The target is a DNA ligase D polymerase domain-containing protein from Actinomycetota.

Target sequence: MRQTIKVGRRRVEVTRLDKPMFPSGETKGDLVHYYADVAEALVRHAKGRPIAMQRFPEGVGHEGFFQKQAADYYPDWVRTVTVPKRGGELEEVVLCDAPTLVYLANQAVVTPHLWLSRADHLDRPDRLIFDFDPSGGTFAEIRRAAQDCGELLREEGLEPFAMVTGSRGIHVTVPLRRRAATGFDRVRAFARQVAEEMVARDPRRLTLEARKAKRGDRILIDIMRNGYAQTAVAPYALRARDRAPVAMPLRWEELEDSRLRPDRWRMKSALERLEQDGDAWSDIRSHARPLP

Starting minibinder sequence: SILDEIKELNKELKKLMAEAKKSGDLDAFEELQELVQEAQELKFEVKQAFKNGGDDSEKKLKILKKKYKQLKKKAKKFMKAYKEKN

Co-folded model of the target and the binder:
């Protein structure tokens, strides 16, 4: 059944809202309405960024895929940017408003993943991200690694922000002032420098070793998202996991809470938190600093 | 079939992507990641074309076979270069 919903100034066509999307029972209608309700906070952080779309047309219990190319049938009002790549070009969606986000939810995009730069200067990152995901460590150890990362970043004159991923780990995100001299190669080099110092301070728990067989129970400090055309889960996005957990921005102090879980917030509780406490990252852009 | 061919190509790409990640070869990892994503997208489109059937699906399959040929060429070229480096 086709119908429309009003999102901002636009009517967005929606279909098959009764379709099950999560093993826990959430439907495509639940997905669409969640993104409509969270759009103000999510778009604040996504605005102007090209995205990779993680889609599950048959629901999360089935195989999904990533899509970068905007489909030919997308409405004209869905903004895109031409992204050069080896052997050609892509037209990638630029997530700039709530109608676009809701349209994508109706296309079974469960999780938008954002570039670390914006469409007006694709080669000038304004974010730096450290991904602390357990391979053998506890979530308490992941929280500690994020806190230690934040301490090093502050010593370098930067301001870190934390987010639970809605999966198993924590992102430490740093807002950067955009500069022509600061491309992705320089950001990645700096990220590696910080990660190497962290490992030097705690080699028994932390590693840069990407090979699983060689790292044992140590926590990988994953800096690979700091690259041109690489992406990271959008703040407030749903994850493709049972019960539809949310990638939730934190106040830094929440890393101290031993009851924190990487998947603590779901559709309803995320919206309640936003209403009661506001967006924990509301001032992230005002803390953008030059990369040292 | 084209679907089986895409599945086999994607399987090989994922294997090499895991190897590149393990070795810390970030440039190869990123390129293989893009190829895997393209293959996954194409597999979905082919599945939908088969499911829908009819004259419109014949036209879509012709377009998708062309896209697959381009993907296959690109992927094989990259995989050959990557394996020779190893």
């Amino acid at each position: 059944m086709r119908q429309t919903i009003k999102v901002g100034r636009r009517r967005v066509e929606v279909t098959r809202l009764d379709k099950p999307m999560f093993p826990s029972g959430e439907t495509k209608g639940d997905l669409v309405h969640y993104y409509a309700d969270v759009a103000e906070a999510l778009v604040r952080h996504a605005k102007g960024r090209p995205i990779a779309m993680q889609r599950f047309p048959e629901g999360v219990g089935h195989e999904g895929f990533f899509q970068k190319q905007a489909a030919d049938y997308y409405p004209d009002w869905v903004r895109t940017v031409t992204v050069p790549k080896r052997g050609g070009e892509l037209e990638e969606v630029v997530l700039c408003d709530a109608p676009t986000l809701v349209y994508l939810a109706n296309q079974a995009v469960v999780t938008p993943h954002l570039w670390l730069s914006r469409a007006d200067h694709l080669d000038r990152p304004d974010r730096l991200i450290f991904d602390f995901d357990p391979s053998g460590g506890t979530f308490a150890e992941i929280r500690r690694a994020a806190q230690d990362c934040g301490e090093l970043l502050r010593e370098e004159g930067l301001e870190p922000f934390a987010m639970v991923t809605g999966s198993r780990g924590i992102h430490v995100t740093v807002p950067l002032r955009r500069r022509a001299a600061t491309g992705f190669d320089r950001v990645r080099a700096f990220a590696r420098q910080v990660a190497e110092e962290m490992v030097a301070r705690d080699p028994r728990r932390l590693t840069l070793e990407a090979r699983k067989a060689k790292r044992g129970d140590r926590i990988l400090i994953d800096i690979m998202r700091n690259g041109y055309a690489q992406t990271a889960v959008a703040p407030y996005a749903l994850r493709a996991r049972d019960r539809a957990p949310v990638a939730m921005p934190l106040r830094w102090e929440e890393l101290e809470d031993s009851r924190l879980r990487p998947d603590r917030w779901r559709m309803k509780s995320a919206l309640e938190r936003l209403e009661q406490d506001g967006d924990a990252w509301s001032d992230i852009r005002s803390h953008a600093r030059p990369l040292p | 079939s084209i679907l089986d061919e895409i599945k086999e190509l994607n399987k090989e790409l994922k294997k090499l992507m895991a190897e590149a990640k393990k070795s810390g070869d970030l440039d190869a990892f990123e390129e293989l990641q893009e190829l895997v994503q393209e293959a996954q997208e194409l597999k979905f489109e082919v599945k939908q074309a088969f499911k829908n059937g009819g004259d419109d699906s014949e036209k879509k399959l012709k377009i998708l076979k062309k896209k697959y040929k381009q993907l296959k060429k690109k992927a094989k070229k990259f995989m050959k270069a990557y394996k020779e480096k190893n």

All the structures and binding outcomes here are computed predictions, and none has been measured.

The first candidate makes two changes to the binder, K21->R in helix 1 and E30->V in helix 2. Their predicted effect on binding: probably a wash. The starting design has no reliable placement on the target. In the variant, R21 grazes the target's K212, while V30 brushes its M224 and Q230. Such glancing contacts apparently add little, and the starting design remains the running best.

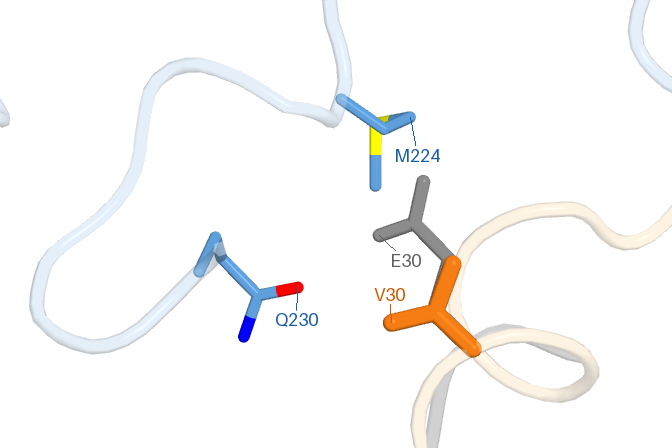
E30->V near the target's M224 and Q230, with the old binder laid onto the new pose, the old side chain in gray, the new one in orange and target residues in blue. Each close-up shows one of several predicted models, with close polar atoms joined by dashes; the description keeps to bonds found in a majority of the models.

Next come K43->Y and F44->M, neighbors in the binder's helix 2. It would seem that the pair leaves predicted affinity for the target lower. One change trades a positive charge for an aromatic ring, and the other trades a ring for a flexible chain. Neither design docks convincingly, so contacts cannot say which is responsible. Both changes are dropped.

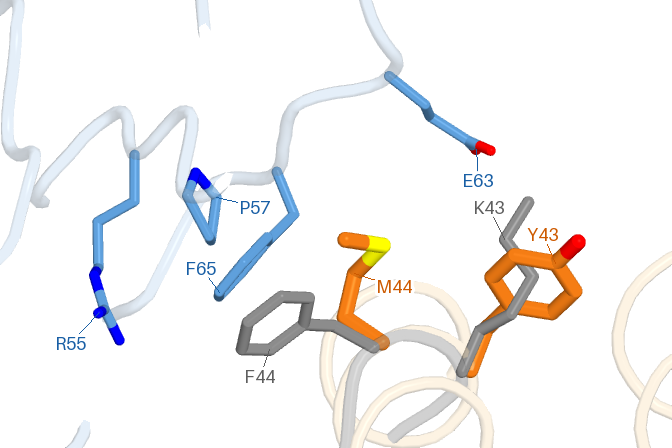
F44->M and K43->Y, shown with the target's R55, P57, E63 and F65.

The third candidate is Q37->E, midway along helix 2. The modelled interaction between the target and this variant suffers. Glutamate has nearly the shape of glutamine, which suggests that negative charge is unwelcome here, though there is no dependable pose to check that against. The binder keeps Q37.

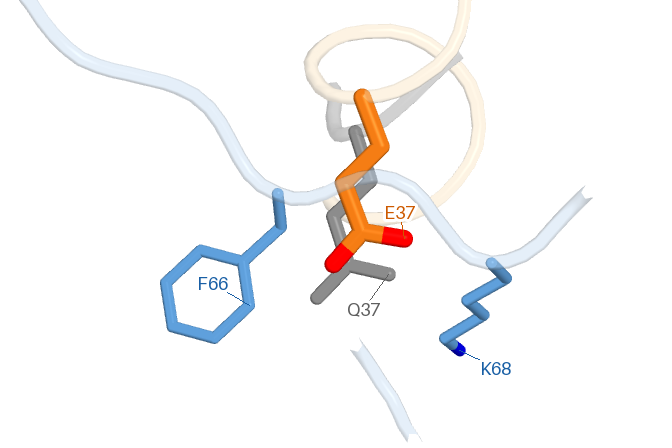
Q37->E, shown with the target's F66 and K68.

One turn earlier on that helix comes E34->V. Per the model, it probably impairs recognition of the target. Valine removes a charge and is less comfortable in a helix than glutamate. Either could matter, but the binder's placement is still too uncertain to tell. E34 stays.

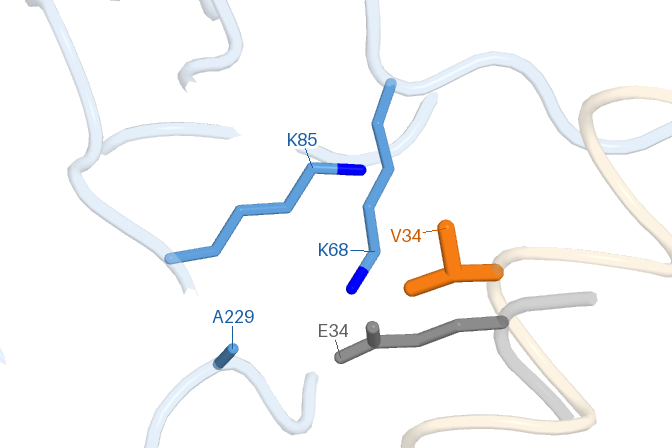
E34->V, shown with the target's K68, K85 and A229.

The next candidate combines F44->W and Q48->K in helix 2. With these changes, binding is expected to stay about level with the running best. A larger ring and an added positive charge still leave the binder without a settled position, so there are no contacts to interpret. Neither change is kept.

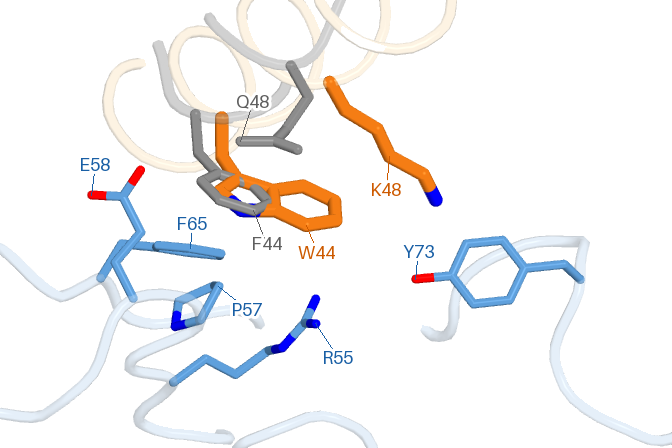
F44->W and Q48->K, shown with the target's R55, P57, E58, F65 and Y73.

K22->E reverses a charge in the binder's helix 1. The forecast against the target: probable improvement. The binder now takes up a defined pose, with E22 resting against A210 and R211 in a target loop. A lysine would bring its positive charge close to that arginine, so the change plausibly relieves a repulsion. This candidate becomes the running best.

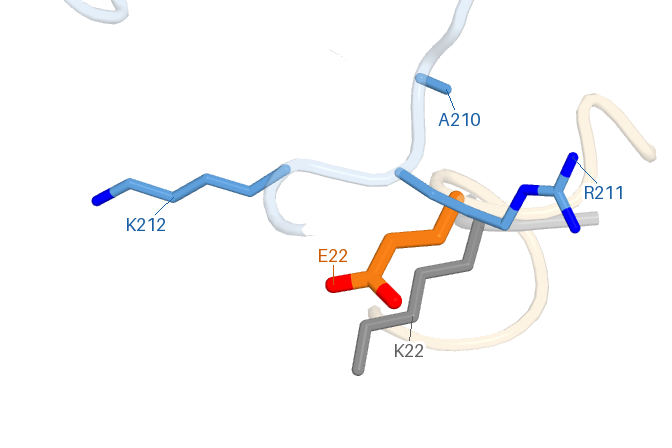
K22->E, shown with the target's A210, R211 and K212.

The same position then gets E22->A. It would seem that this leaves predicted affinity about where it was. Alanine still meets the target's R211 but no longer touches A210, and the binder's E30 loses its contact with the target's Q230. Since a small neutral residue does about as well as glutamate, the earlier gain probably owes more to removing lysine than to adding an acid. The running best keeps E22.

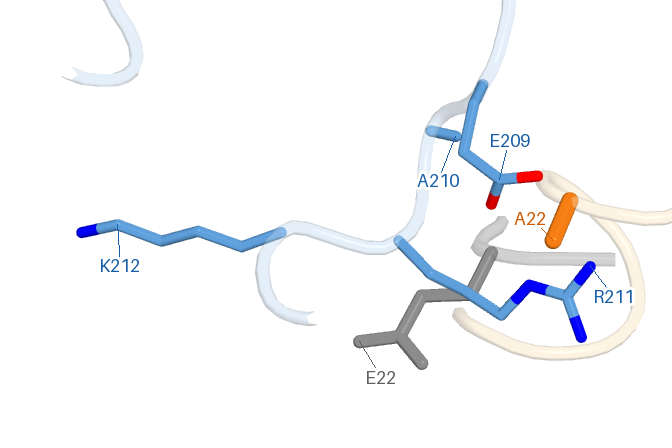
E22->A, shown with the target's E209, A210, R211 and K212.

Back in helix 2, the next change is Q37->I. The computed interaction between the target and this variant benefits greatly. Glutamine lies against the target's F66, whereas isoleucine reaches both F66 and K68. The binder's Q40 and E41 also gain hydrogen bonds to the target backbone, at F66 and Q69 respectively.

An aromatic ring and the hydrocarbon stem of a lysine make good company for a nonpolar side chain, and a better fit here may seat the neighboring part of the helix. A preference for nonpolar contact would also be consistent with glutamate's poor showing at this position. I37 joins the running best.

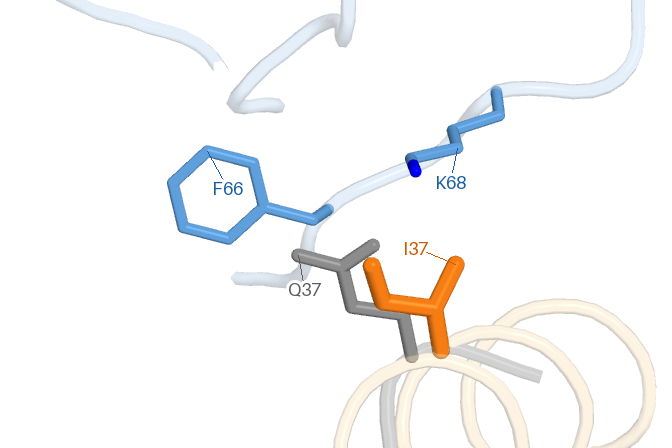
Q37->I, shown with the target's F66 and K68.

F44->Y adds a hydroxyl to a ring two turns farther along the binder's helix. Per the model, it probably enhances recognition of the target. Phenylalanine sits against the target's R55, P57 and F65, and tyrosine keeps P57 and F65 in this pose. Proline and phenylalanine are both natural partners for an aromatic ring, but no new hydrogen bond appears, and the contacts do not explain the gain. Y44 is carried forward.

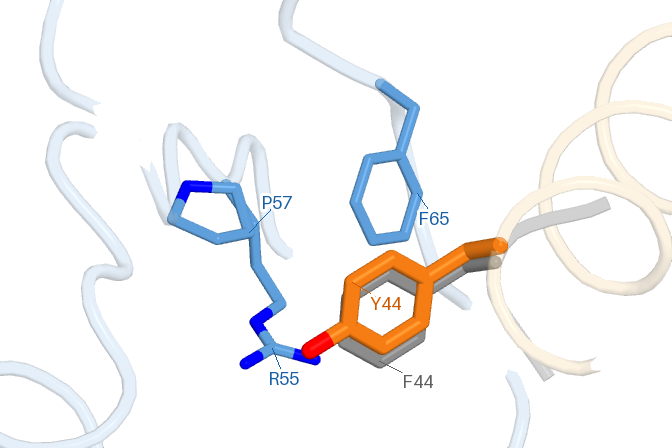
F44->Y, shown with the target's R55, P57 and F65.

The following candidate pairs E31->D with E41->Y, both in helix 2. Binding is expected to increase relative to the running best. The shorter D31 preserves the contact and salt bridge that glutamate makes with the target's R86. More happens at binder position 41, where glutamate lies along the target's Q67 and hydrogen-bonds to the backbone of K68 and Q69. Tyrosine gives up those bonds, but lies against both F65 and Q67 and hydrogen-bonds to Q67.

The added aromatic contact is a tempting explanation, although this candidate cannot separate the two changes. Both enter the running best.

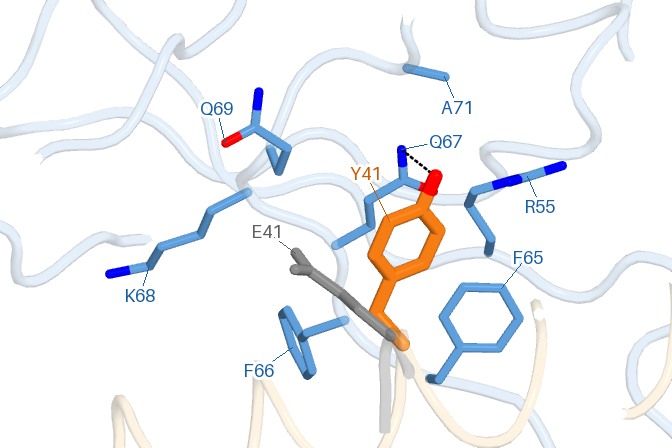
E41->Y, shown with the target's R55, F65, F66, Q67, K68, Q69 and A71.

I37->V trims a single carbon from the binder. Its predicted effect on the target interaction: probable impairment, and a large one. Valine still touches the target's F66 but falls short of K68. Being nonpolar is apparently not enough, since isoleucine is the only residue tried here that is seen to span both partners. I37 stays.

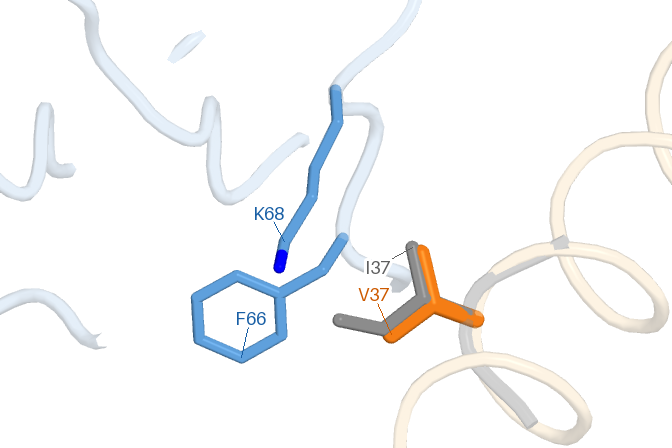
I37->V, shown with the target's F66 and K68.

Next are F29->Y and Q40->G in helix 2. It would seem that together they leave predicted affinity higher. Y29 leans on the target's M224, just as phenylalanine does. Q40 only skims the target's F65 and F66, and glycine retains a faint contact with F65. Meanwhile, the binder's K21 comes to rest against M224.

Glycine usually destabilizes a helix, but removing a side chain might let this one settle more comfortably against the target. That is conjecture, and neither change can be credited alone. The running best takes both.

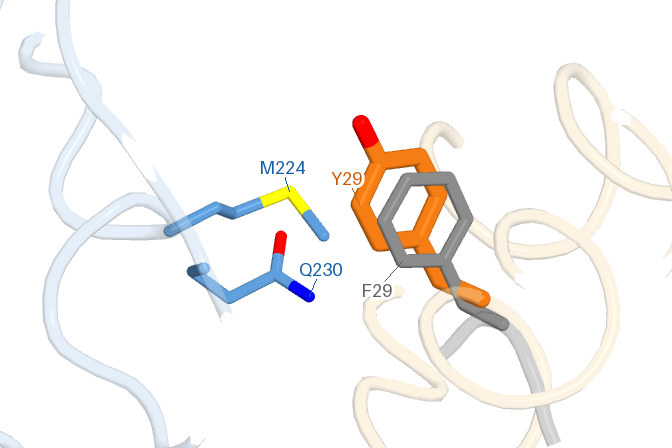
F29->Y, shown with the target's M224 and Q230.

Y41->N puts a small polar residue in place of the binder's ring. The modelled interaction with the target suffers badly. Tyrosine offers close contact with the target's F65 and Q67, plus a hydrogen bond to Q67. Asparagine only grazes F65, F66 and Q67, and the hydrogen bond is gone. The position seems to reward reach and a broad surface, which a short amide cannot supply. Y41 is retained.

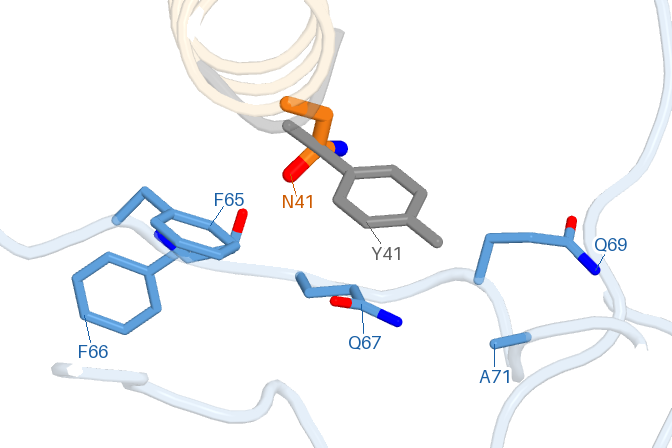
Y41->N, shown with the target's F65, F66, Q67, Q69 and A71.

Another candidate combines E34->N in helix 2 with A81->E in helix 3. Per the model, the pair probably impairs recognition of the target severely. In the running best, E34 forms a salt bridge with the target's K68, while A81 has no consistent contact with the target. The variant no longer docks in any dependable way.

Losing the salt bridge is the likelier cause, and it would fit the earlier setback with valine, which also removes this charge. An effect of E81 on the binder's own fold cannot be excluded, however. Neither change is kept.

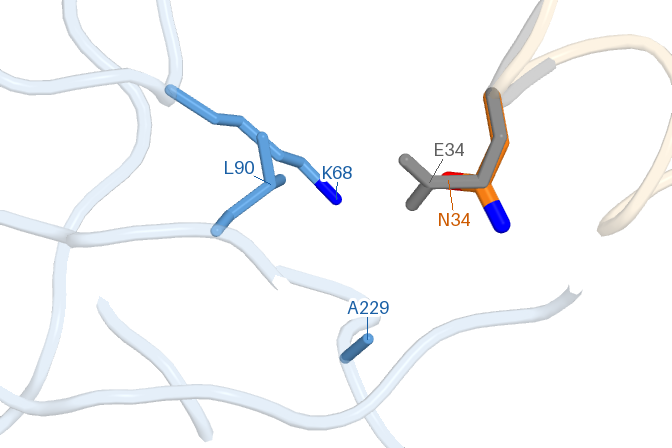
E34->N with the target's K68, L90 and A229, the variant laid onto the earlier design's pose.

The best design overall is therefore the one that takes in F29->Y and Q40->G, on top of K22->E, Q37->I, F44->Y, E31->D and E41->Y. It is predicted to bind far better than the starting design, with a confidently modelled interface.

Final sequence: SILDEIKELNKELKKLMAEAKESGDLDAYEDLQELVIEAGYLKYEVKQAFKNGGDDSEKKLKILKKKYKQLKKKAKKFMKAYKEKN

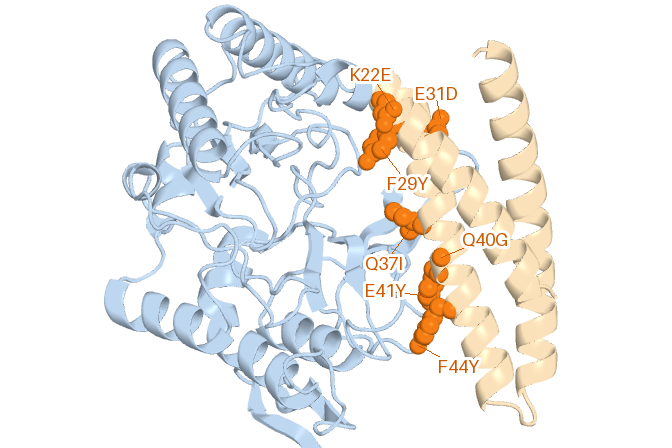
The whole final complex, with the target in pale blue, the binder in pale orange and the side chains that differ from the start as orange spheres.

Against this target, the predictions favor a helix that lays nonpolar and aromatic side chains along the target's strand from F65 to Q67 and the adjoining K68. Binder position 37 wants isoleucine, long enough to cover F66 and K68. Position 41 does best with tyrosine, which meets F65 and hydrogen-bonds to Q67. Tyrosine is also favored at 44, where the final model has it against R55, P57 and F65. Toward the other end of the helix, the binder's L26 and Y29 rest on the target's M224, and its Q33 hydrogen-bonds to Q230.

Around this core, the model pairs opposite charges. The binder's acidic E30, D31, E34 and E38 meet the target's R188, R86, K68 and K85, respectively. Among the binder's lysines, K21 meets the target's D222, K43 and K47 meet E63, and K51 meets E58. Most of these pairs are never tested alone, and the evidence is strongest for keeping the acid at 34.

The predictions disfavor valine or glutamate at binder position 37, a short polar residue at 41, and lysine at 22 beside the target's R211, where glutamate or alanine serves about equally well. The binder's K74 remains close to the target's K85, an untested like-charge pairing that may also be worth avoiding.